Nanobody design review for a xylose isomerase-like TIM barrel protein

The target is a xylose isomerase-like TIM barrel domain-containing protein from Bacillota, possibly a single domain of it: MAGKLHIPVLNMHLSQGVYFTLPHRRVYLFEEYLQQYLRSIRLFRDKCEKMVGTGDVRICVENSSGYTAFQRQALAILLESPVFGLTFDIGHNHCIGGRDEALILEHGDRLCHFHFHDALPGKDHLPLGTGEIDLQKYLRLASQTDSRIVLETKTIDGLRRSARWINASV

The starting binder is a nanobody (VHH) of 118 residues: QVQLQESGGGLVQAGGSLRLSCAGSGRTFGILRMAWFRQAPGKEREFVSSIRVIDGDTVYRDSVKGRFTIARDNAANAVYLQMNSLKPEDTAVYYCAAKVEDSDYDYWGQGTQVTVSS

Here is the predicted structure of the unmutated complex.
């Protein structure tokens, strides 16, 4: 059973930031000015911690197009506060070759939600059972981390099909 | 409004090479990944390779690993696909695509034909 308090979750993504183009390269501000970026992340973390106070709210960071090196540092800073946690989107992860999984599972005790949809390379938000993700693996991981599963498809039929898949699999 | 234009397709014998180019124009700010997809006659469009624009992280379909190389030129807003050791099953229309948001490839080129004769 879930067993824990039913904590409201606010979901967010980390941004790549803005860039400008020089004659021979593109400059991404967060990458080029890493220390300023990380300082801003610390200020954001501290502000969120004050806003939540003693409230039971979790702010969870979701993987999207793969965590970059500077985003991994930002994530480490956010996770120093117990207000922050993780959302694991298994479809996003699949579409980038599985590269976020190791980082996310390293912080499995901070994992709040799984976002479930099936995927093929380059195509996500498929109904469960219609792609190539090892869905049973992630069902076991969600159970082991006492995480909630959110079904994510783009159509009502996809959602119904995914719900039927889940029901048949338990 | 991202506009994508592919070039470099053509006819080549099995074992040969081609290099596809994809030039992006318009508002290219915020592109997260650029990708190549392909569609053979009578088949569904399938993913070939993608590259993360900010740092060059790549993903490949298993059947092209070791033969195809995706590369980027961020200054030119361009992506390339070097295709070596081509096989007849690589025959398809190749599409360039761009992902701006966290969900889908929303921007597509018109495609360039690649034909590999045996």
């Amino acid at each position: 059973m879930a067993g824990k308090l039913h904590i409201p979750v606010l979901n967010m993504h980390l941004s790549q930031g803005v860039y400008f183009t020089l004659p021979h390269r593109r400059v991404y501000l967060f990458e080029e000015y890493l220390q300023q970026y990380l300082r801003s992340i610390r200020l954001f973390r501290d502000k969120c911690e004050k806003m939540v106070g003693t409230g039971d709210v979790r702010i969870c960071v979701e993987n999207s197009s793969g965590y970059t090196a500077f985003q991994r540092q930002a994530l480490a800073i956010l996770l120093e506060s117990p207000v922050f946690g993780l959302t694991f989107d298994i479809g996003h992860n699949h579409c980038i070759g599985g590269r976020d999984e190791a980082l996310i599972l390293e912080h499995g005790d901070r994992l709040c939600h799984f976002h479930f949809h099936d995927a093929l390379p380059g195509k996500d938000h498929l109904p469960l059972g219609t792609g190539e993700i090892d869905l049973q693996k992630y069902l076991r991981l969600a159970s082991q981390t006492d995480s909630r599963i959110v079904l994510e498809t783009k159509t009502i039929d996809g959602l119904r099909r995914s719900a039927r898949w889940i029901n048949a699999s338990v | 409004q991202v506009q994508l234009q592919e070039s470099g397709g053509g006819l080549v014998q099995a074992g040969g090479s081609l290099r596809l180019s994809c030039a992006g124009s318009g508002r290219t700010f915020g592109i997260l990944r650029m990708a190549w997809f392909r569609q053979a006659p009578g088949k569904e469009r399938e993913f070939v390779s993608s590259i993360r624009v900010i740092d060059g992280d790549t993903v490949y379909r298993d059947s092209v690993k070791g033969r195809f190389t995706i590369a980027r030129d961020n200054a030119a807003n361009a992506v390339y696909l070097q295709m070596n050791s081509l096989k007849p099953e690589d025959t398809a229309v190749y599409y360039c695509a761009a992902k701006v948001e966290d969900s889908d490839y929303d921007y597509w080129g018109q495609g360039t034909q690649v034909t590999v004769s045996s």

All structures and binding outcomes here are computed predictions, with no assay behind them. Residues are numbered sequentially along each chain, not by an antibody scheme.

The site spans loops, strands and helices of the target. The binder's first binding loop, CDR1, meets target Tyr19, Gln16, Ser65 and Ile96. CDR2 lies along the target loop from Ser65 to Thr68 and reaches target Tyr28, Phe70 and Arg99, while CDR3 meets target His13, Ser64 and Lys154. The binder's framework also takes part, near target Arg26 and against Pro121 and Gly122. Each step mutates the template, meaning the best design so far, and is compared with it.

Step 1 is binder Asp102 to Gln, and the prediction is essentially no change from the template. The aspartate, in CDR3, hydrogen bonds to target His13 and Ser64 and rests against His13. Glutamine touches both residues without the hydrogen bonds, which suggests that neither those bonds nor the negative charge is essential. The mutation is not kept.

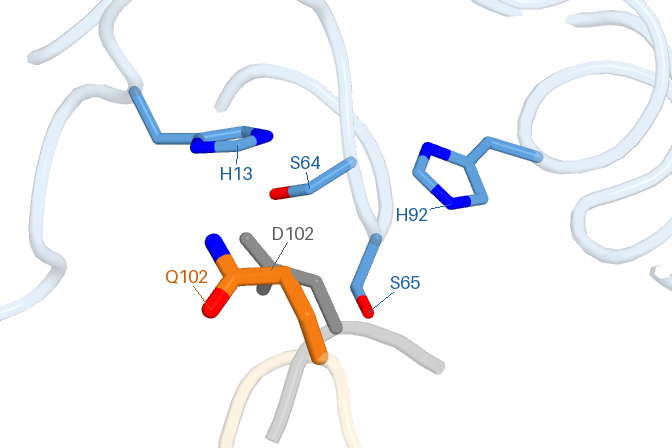
Binder Asp102 to Gln beside target His13, Ser64, Ser65 and His92, with the old side chain in gray, the new one in orange and target residues in blue. Each close-up shows one of several predicted models, with close polar atoms joined by dashes; the description keeps to bonds found in a majority of the models.

If the binder is given Thr28 to Val, Ile54 to Met and Asp55 to Leu, as in step 2, it will likely bind the target far worse. In the template, Thr28 of CDR1 hydrogen bonds to target Tyr19 through both backbone and side chain. In CDR2, Ile54 sits against target Gln16, Tyr28 and Phe70, and Asp55 grazes target Thr68. The variant cannot be placed reliably on the target. The lost hydroxyl or the reshaped hydrophobic contact could be responsible, but the mutations cannot be separated.

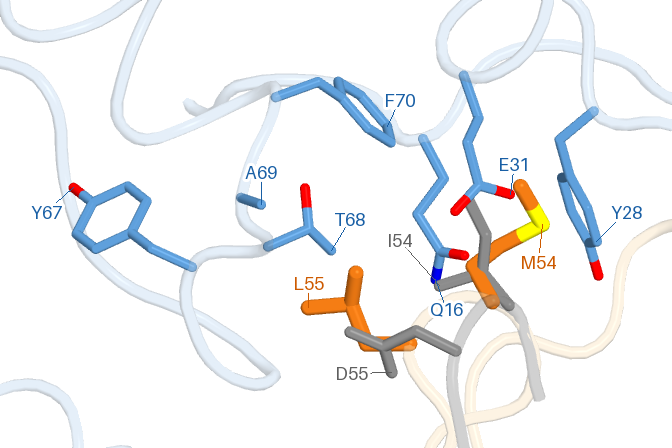
Binder Ile54 to Met and Asp55 to Leu, laid onto the template's pose, near target Gln16, Tyr28, Thr68 and Phe70.

Step 3 applies Gly30 to Trp, Ile31 to Ser and Val53 to Arg to the binder, and yields a far looser predicted complex. The original residues contribute little direct contact: Gly30 brushes target Tyr19, Ile31 has no lasting partner, and Val53 just reaches target Arg26 and Tyr28. No dependable binding geometry emerges. Tryptophan may crowd CDR1, or the new arginine may repel target Arg26, but both ideas are conjecture.

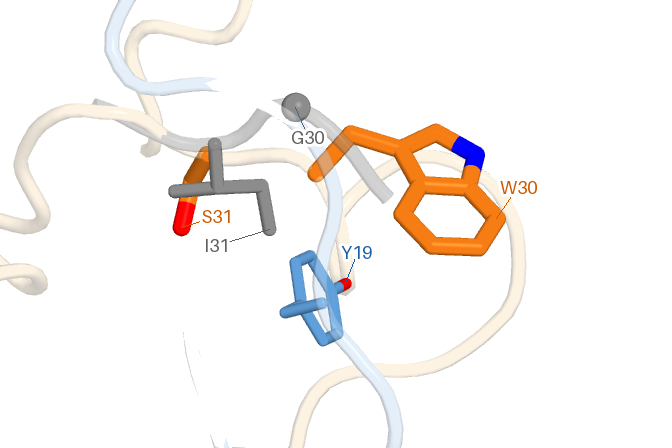
Binder Gly30 to Trp and Ile31 to Ser, laid onto the template's pose, near target Tyr19.

In step 4, binder Arg52 to Leu, Val53 to Phe and Tyr105 to His make predicted binding much weaker. Arg52, in CDR2, hydrogen bonds to the backbone of target Ser65 and Gly66 and leans on Thr68. A leucine side chain cannot make such bonds. Phenylalanine adds bulk near target Arg26 and Tyr28, while binder Tyr105 only skims target Gly122. The variant's placement is uncertain, and no single mutation can be blamed.

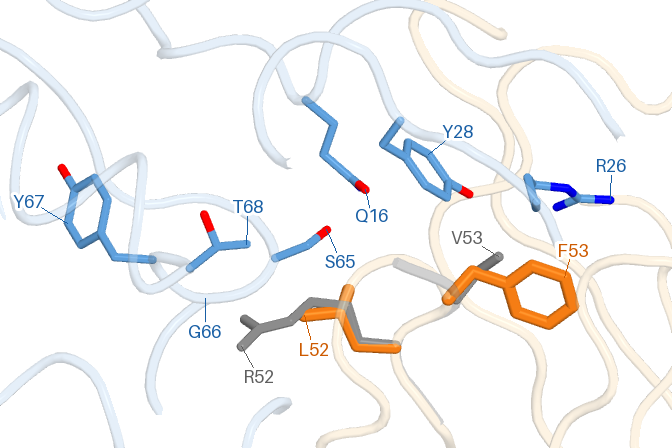
Binder Arg52 to Leu and Val53 to Phe, laid onto the template's pose, near target Arg26, Tyr28, Ser65 and Gly66.

Step 5, with Thr28 to Val, Arg52 to Tyr and Ser103 to Tyr, yields a binder predicted to grip the target far less firmly than the template. It removes the threonine hydroxyl that bonds to target Tyr19 and the arginine that bonds to target Ser65 and Gly66. It also puts a large ring in CDR3, where serine lightly touches target Asp124 and His125. Without a trustworthy model of the complex, the cause stays open.

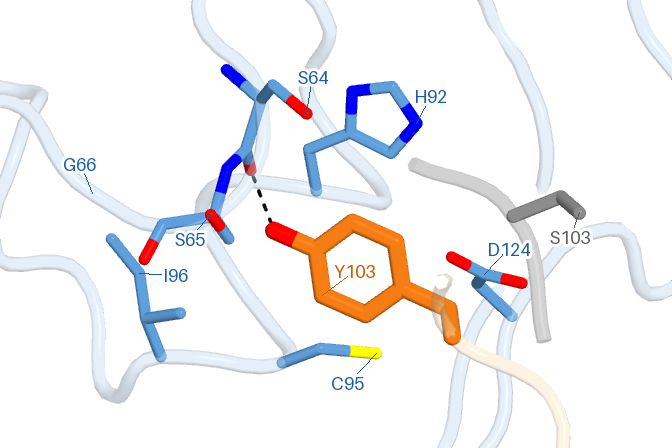
Binder Ser103 to Tyr, shown with target residues including Ser64, His92, Cys95 and Asp124.

In step 6, Asp102 to Gly in the binder is expected to lower affinity for the target. Glycine leaves no side chain to meet target His13 and Ser64, and the binder no longer settles into a clear position. Since glutamine is tolerated here, the loss probably reflects missing packing or a more flexible CDR3 rather than the missing charge.

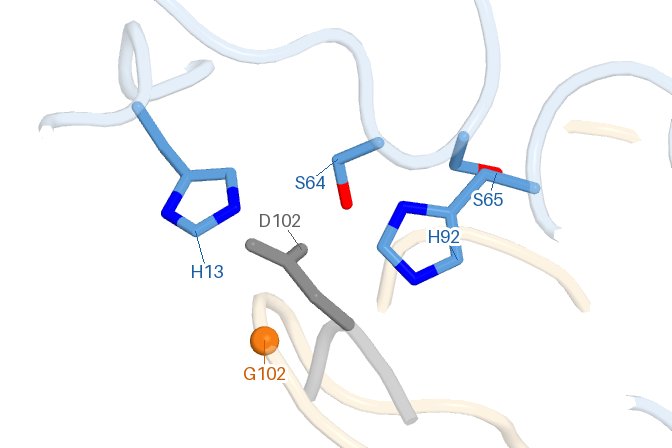
Binder Asp102 to Gly with target His13, Ser64, Ser65 and His92.

Step 7 combines binder Arg33 to Tyr, Arg52 to Leu and Asp102 to Pro, a large predicted regression from the template. Each binding loop has a contact residue replaced: Arg33 lies against target Ser65 and Ile96, Arg52 bonds to the target backbone nearby, and Asp102 bonds to target His13 and Ser64. Proline may also constrain CDR3, but the variant has no reliable pose from which to apportion the damage.

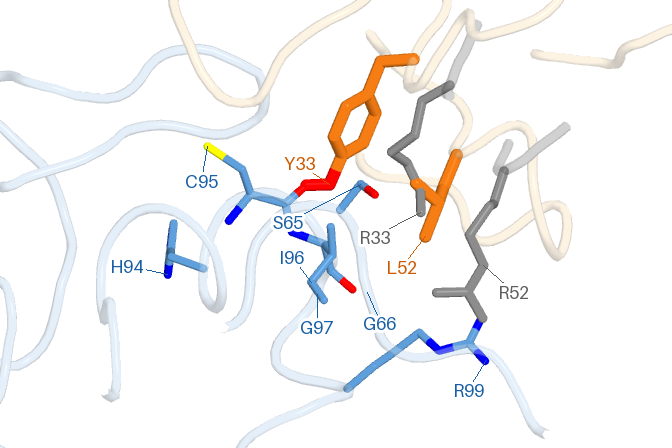
Binder Arg33 to Tyr and Arg52 to Leu with target Ser65, Gly66, Ile96 and Arg99.

Given Arg52 to Pro alone in step 8, the binder will likely bind the target about as well as before. Proline makes no lasting target contact, so the bonds to target Ser65 and Gly66 disappear, as do some hydrogen bonds to target Tyr19 and Arg99. New packing may compensate, with binder Val53 against target Tyr28 and binder Ile54 and Asp55 against target Thr68. Losing the Arg52 contacts therefore seems insufficient to explain steps 4, 5 and 7. The starting design remains the template.

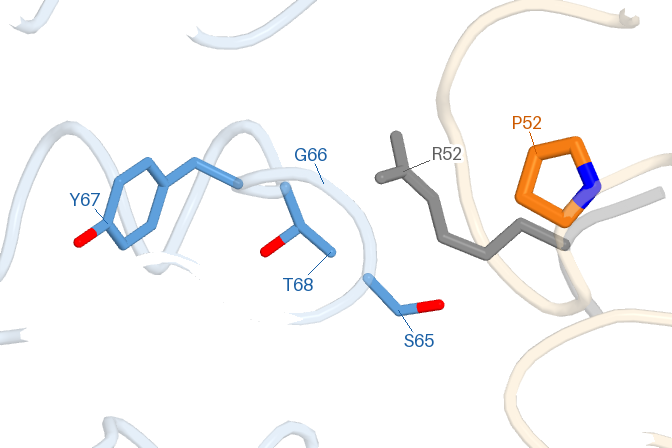
Binder Arg52 to Pro beside target Ser65, Gly66, Tyr67 and Thr68.

Asp102 to Tyr, applied to the binder in step 9, yields a design predicted to be roughly equivalent to the template. The ring rests on target His13 without the aspartate's hydrogen bonds, and binder Thr28 loses its side-chain bond to target Tyr19. As with glutamine, a side chain that keeps contact with His13 appears to be enough. The mutation is not carried forward.

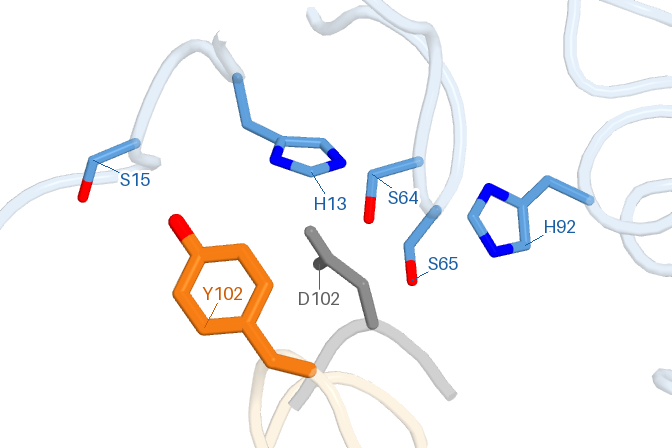
Binder Asp102 to Tyr beside target His13, Ser15, Ser64 and His92.

In step 10, binder Arg33 to Phe makes predicted binding stronger. Both side chains lie against target Ser65 and Ile96, and an uncharged ring may suit the hydrophobic isoleucine. The gain could equally come from shifts elsewhere. Binder Gly30 gains a backbone hydrogen bond to target Tyr19, Val53 settles against target Arg26, and Ile54 against target Thr68. Meanwhile the binder's Thr28 side chain and Phe29 backbone lose their bonds to Tyr19, and Leu32 leaves target Gln16. The Phe33 design becomes the template.

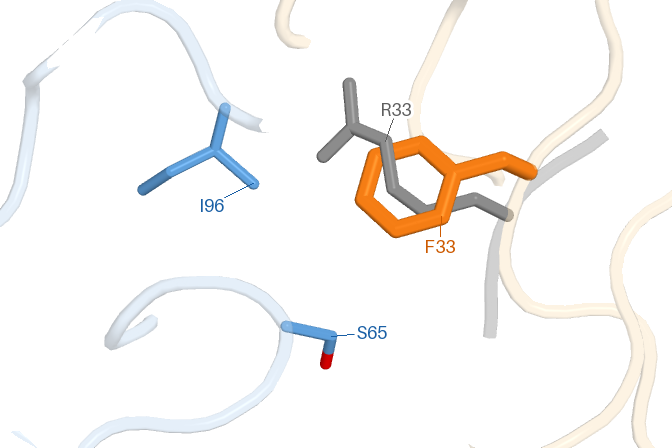
Binder Arg33 to Phe beside target Ser65 and Ile96.

Step 11, with Phe29 to Ser, Arg52 to Tyr and Thr58 to Leu, yields a binder modelled to hold the target much less firmly. In this template Phe29 only grazes target Tyr19, Arg52 bonds to the backbone of target Ser65 and Gly66, and the Thr58 backbone bonds to target Arg99. The variant finds no convincing position. Altered loop shapes are one possible cause, but nothing isolates any of the mutations.

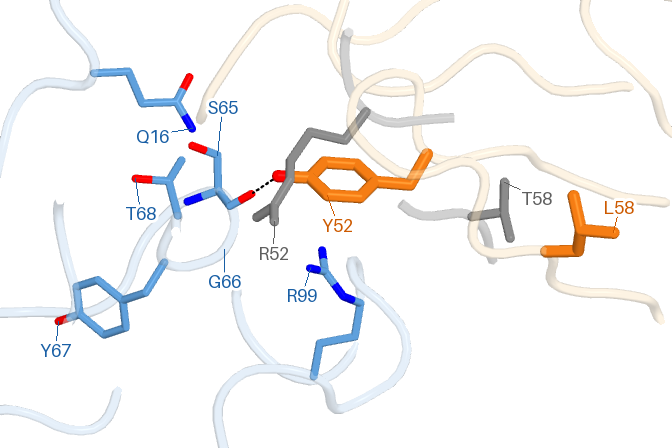
Binder Arg52 to Tyr and Thr58 to Leu with target Ser65, Gly66, Thr68 and Arg99.

In step 12, Phe33 back to Arg, Val53 to Met and Asp102 to Gln in the binder are together expected to raise affinity. Arg33 touches target Ser65 and Ile96 more lightly than phenylalanine does, and Met53 only brushes target Arg26 and Tyr28, where valine presses on Arg26. Gln102 trades a hydrogen bond to target Ser64 for packing on His13. Binder Asn74 gains packing and a backbone hydrogen bond with target Arg26, while binder Ile54 loses contact with target Gln16 and Thr68.

These contacts do not clearly explain the gain. Met53 is a candidate, since Gln102 is neutral in step 1, but it is not tested alone. This design becomes the template, differing from the start by Met53 and Gln102.

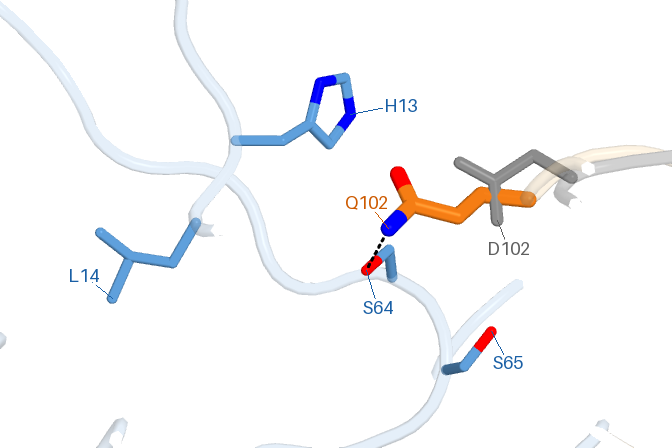
Binder Asp102 to Gln beside target His13, Leu14, Ser64 and Ser65.

Step 13 is binder Met53 to Tyr, Asp57 to Glu and Ser103 to His, and the computed result is a large regression. Tyr53 lies against target Arg26, Glu57 keeps the aspartate's packing and salt bridge with target Arg99, and position 103 has no steady contact either way. Binder Asn74, however, loses its packing and backbone bond with Arg26. The tyrosine may displace that framework contact, though the other mutations could also contribute.

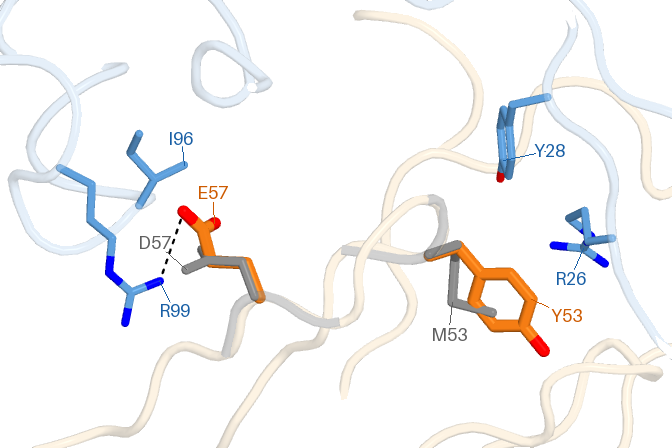
Binder Asp57 to Glu and Met53 to Tyr with target Arg26, Tyr28, Ile96 and Arg99.

If the binder is given Leu32 to Asp, as in step 14, it will likely bind the target better. Leucine at this CDR1 position simply rests on target Ser65, whereas aspartate hydrogen bonds to both Gln16 and Ser65. A carboxylate can accept bonds from an amide and a hydroxyl, so it plausibly suits this polar spot better than a hydrocarbon.

Next door, binder Arg33 gains a hydrogen bond to the backbone of target Ser65, although it also comes near the like charge of target Arg99. Binder Ile54 regains contact with target Gln16, and binder Asp57 loses its packing on Arg99 while keeping the salt bridge. Asp32 joins Met53 and Gln102 in the template.

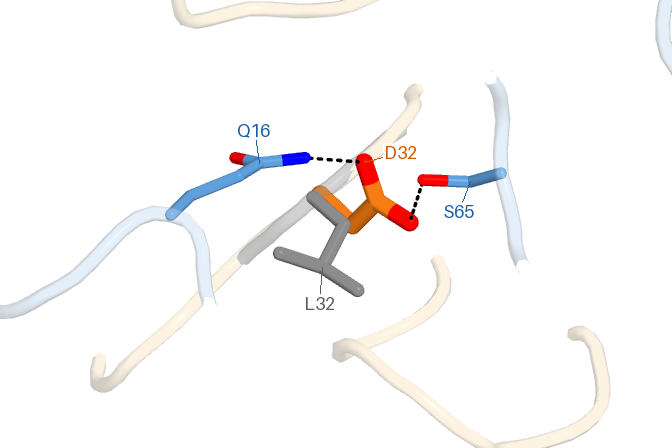
Binder Leu32 to Asp beside target Gln16 and Ser65.

Asp32 to Phe, applied in step 15, yields a binder predicted to be far looser. The ring lies against target Gln16 and Ser65 but cannot replace the hydrogen bonds. Binder Arg33 loses its bond to Ser65, and binder Ala75 loses contact with target Arg25. Relief of the like-charge contact at target Arg99, renewed packing there by binder Asp57, and a new bond from binder Asn74 to target Arg26 evidently do not compensate. Leucine, aspartate and phenylalanine together suggest that position 32 benefits from hydrogen bonding more than from hydrophobic bulk.

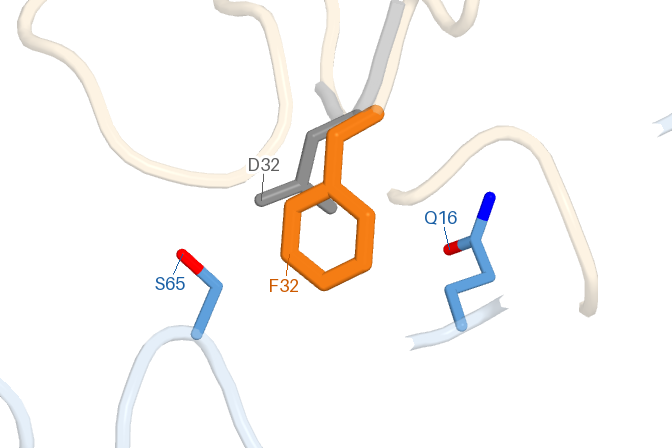
Binder Asp32 to Phe beside target Gln16 and Ser65.

In step 16, binder Glu101 to Gly makes modelled binding weaker. In the template, this CDR3 glutamate hydrogen bonds to target Ser15 and the backbone of Gln16, and lies against both. Glycine keeps none of these contacts. Their loss is the simplest explanation, although added loop flexibility may matter too.

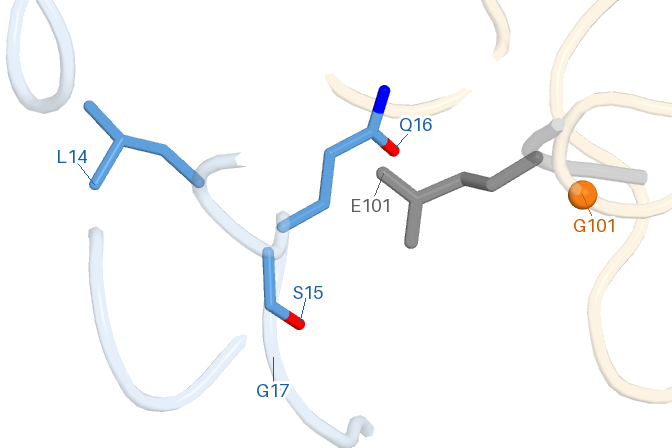
Binder Glu101 to Gly beside target Leu14, Ser15, Gln16 and Gly17.

In step 17, Ile31 to Ala, Arg33 to Tyr and Glu101 to Lys in the binder are expected to lower affinity. Position 31 stays marginal, grazing target Arg26 instead of Tyr19 and Tyr28. Tyr33 keeps the bond to the backbone of target Ser65 without a positive charge near Arg99, and binder Asp57 regains packing on that arginine. But Lys101 has no lasting target contact, and binder Asp32 loses its bonds to target Gln16 and Ser65. These polar losses probably outweigh any benefit, though each mutation's share is unknown.

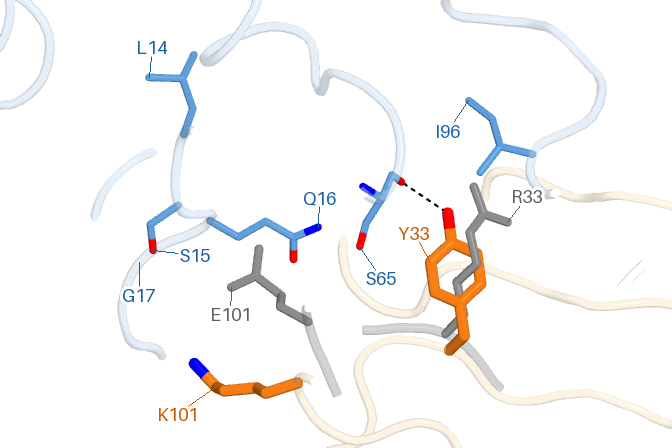
Binder Glu101 to Lys and Arg33 to Tyr with target Ser15, Gln16, Ser65 and Ile96.

Step 18, Tyr105 to Phe, yields a binder predicted to grip the target about as firmly as the template. Either ring at this CDR3 position only skims target Gly122, so the hydroxyl appears to add little. The template keeps its tyrosine.

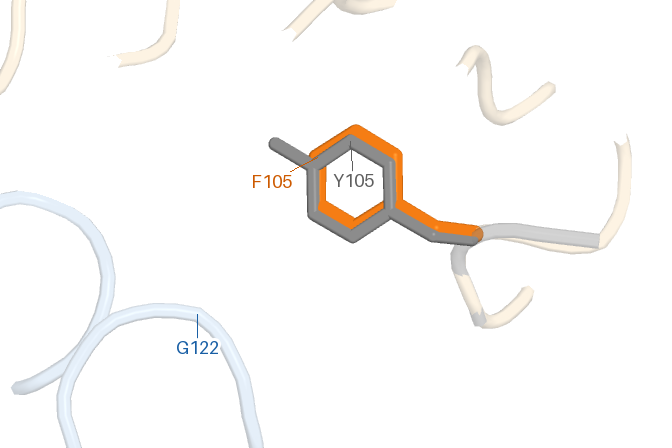
Binder Tyr105 to Phe beside target Gly122.

The best design overall is the one from step 14, carrying Leu32 to Asp, Val53 to Met and Asp102 to Gln. It is predicted to bind far better than the start, and its interface is modelled with confidence.

Its sequence is: QVQLQESGGGLVQAGGSLRLSCAGSGRTFGIDRMAWFRQAPGKEREFVSSIRMIDGDTVYRDSVKGRFTIARDNAANAVYLQMNSLKPEDTAVYYCAAKVEQSDYDYWGQGTQVTVSS

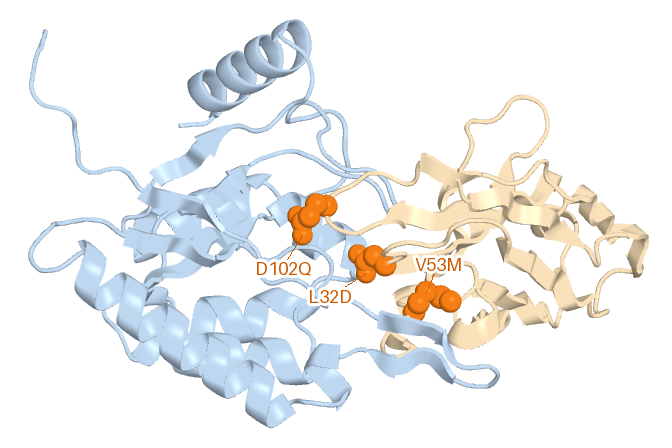
The whole final complex, with the target in pale blue, the binder in pale orange and the side chains that differ from the start as orange spheres.

The predictions favor a binder that offers hydrogen bond acceptors to target Ser15, Gln16 and Ser65. Binder Asp32 and Glu101 do this, and single mutations support both. Binder position 102 appears to need a side chain that reaches target His13, with Asp, Gln and Tyr all serving. At binder position 33, Phe improves on Arg in the starting design, but the best design has Arg bonded to the backbone of target Ser65, and Phe is untested alongside Asp32.

The rest of the modelled interface is less directly tested. Hydrophobic binder Ile54 meets target Gln16, Tyr28 and Phe70, and Val59 meets target Ile96. The aromatic framework residues Phe37 and Phe47 cover the target loop at Pro121 and Gly122. Acidic binder Asp57 and Asp104 pair with target Arg99 and Lys154, respectively. Binder Asn74 and Asn77 hydrogen bond to target Arg26, and the CDR1 backbone to target Tyr19.

The predictions disfavor a hydrophobic side chain at binder position 32, glycine at 101 or 102, and combinations that disturb the polar contacts around target Gln16 and Ser65. Combinations placing an aromatic residue or arginine at binder position 53, or leucine or tyrosine at 52, all fare far worse. Those substitutions are never isolated, so they are best tried singly before being built into a design.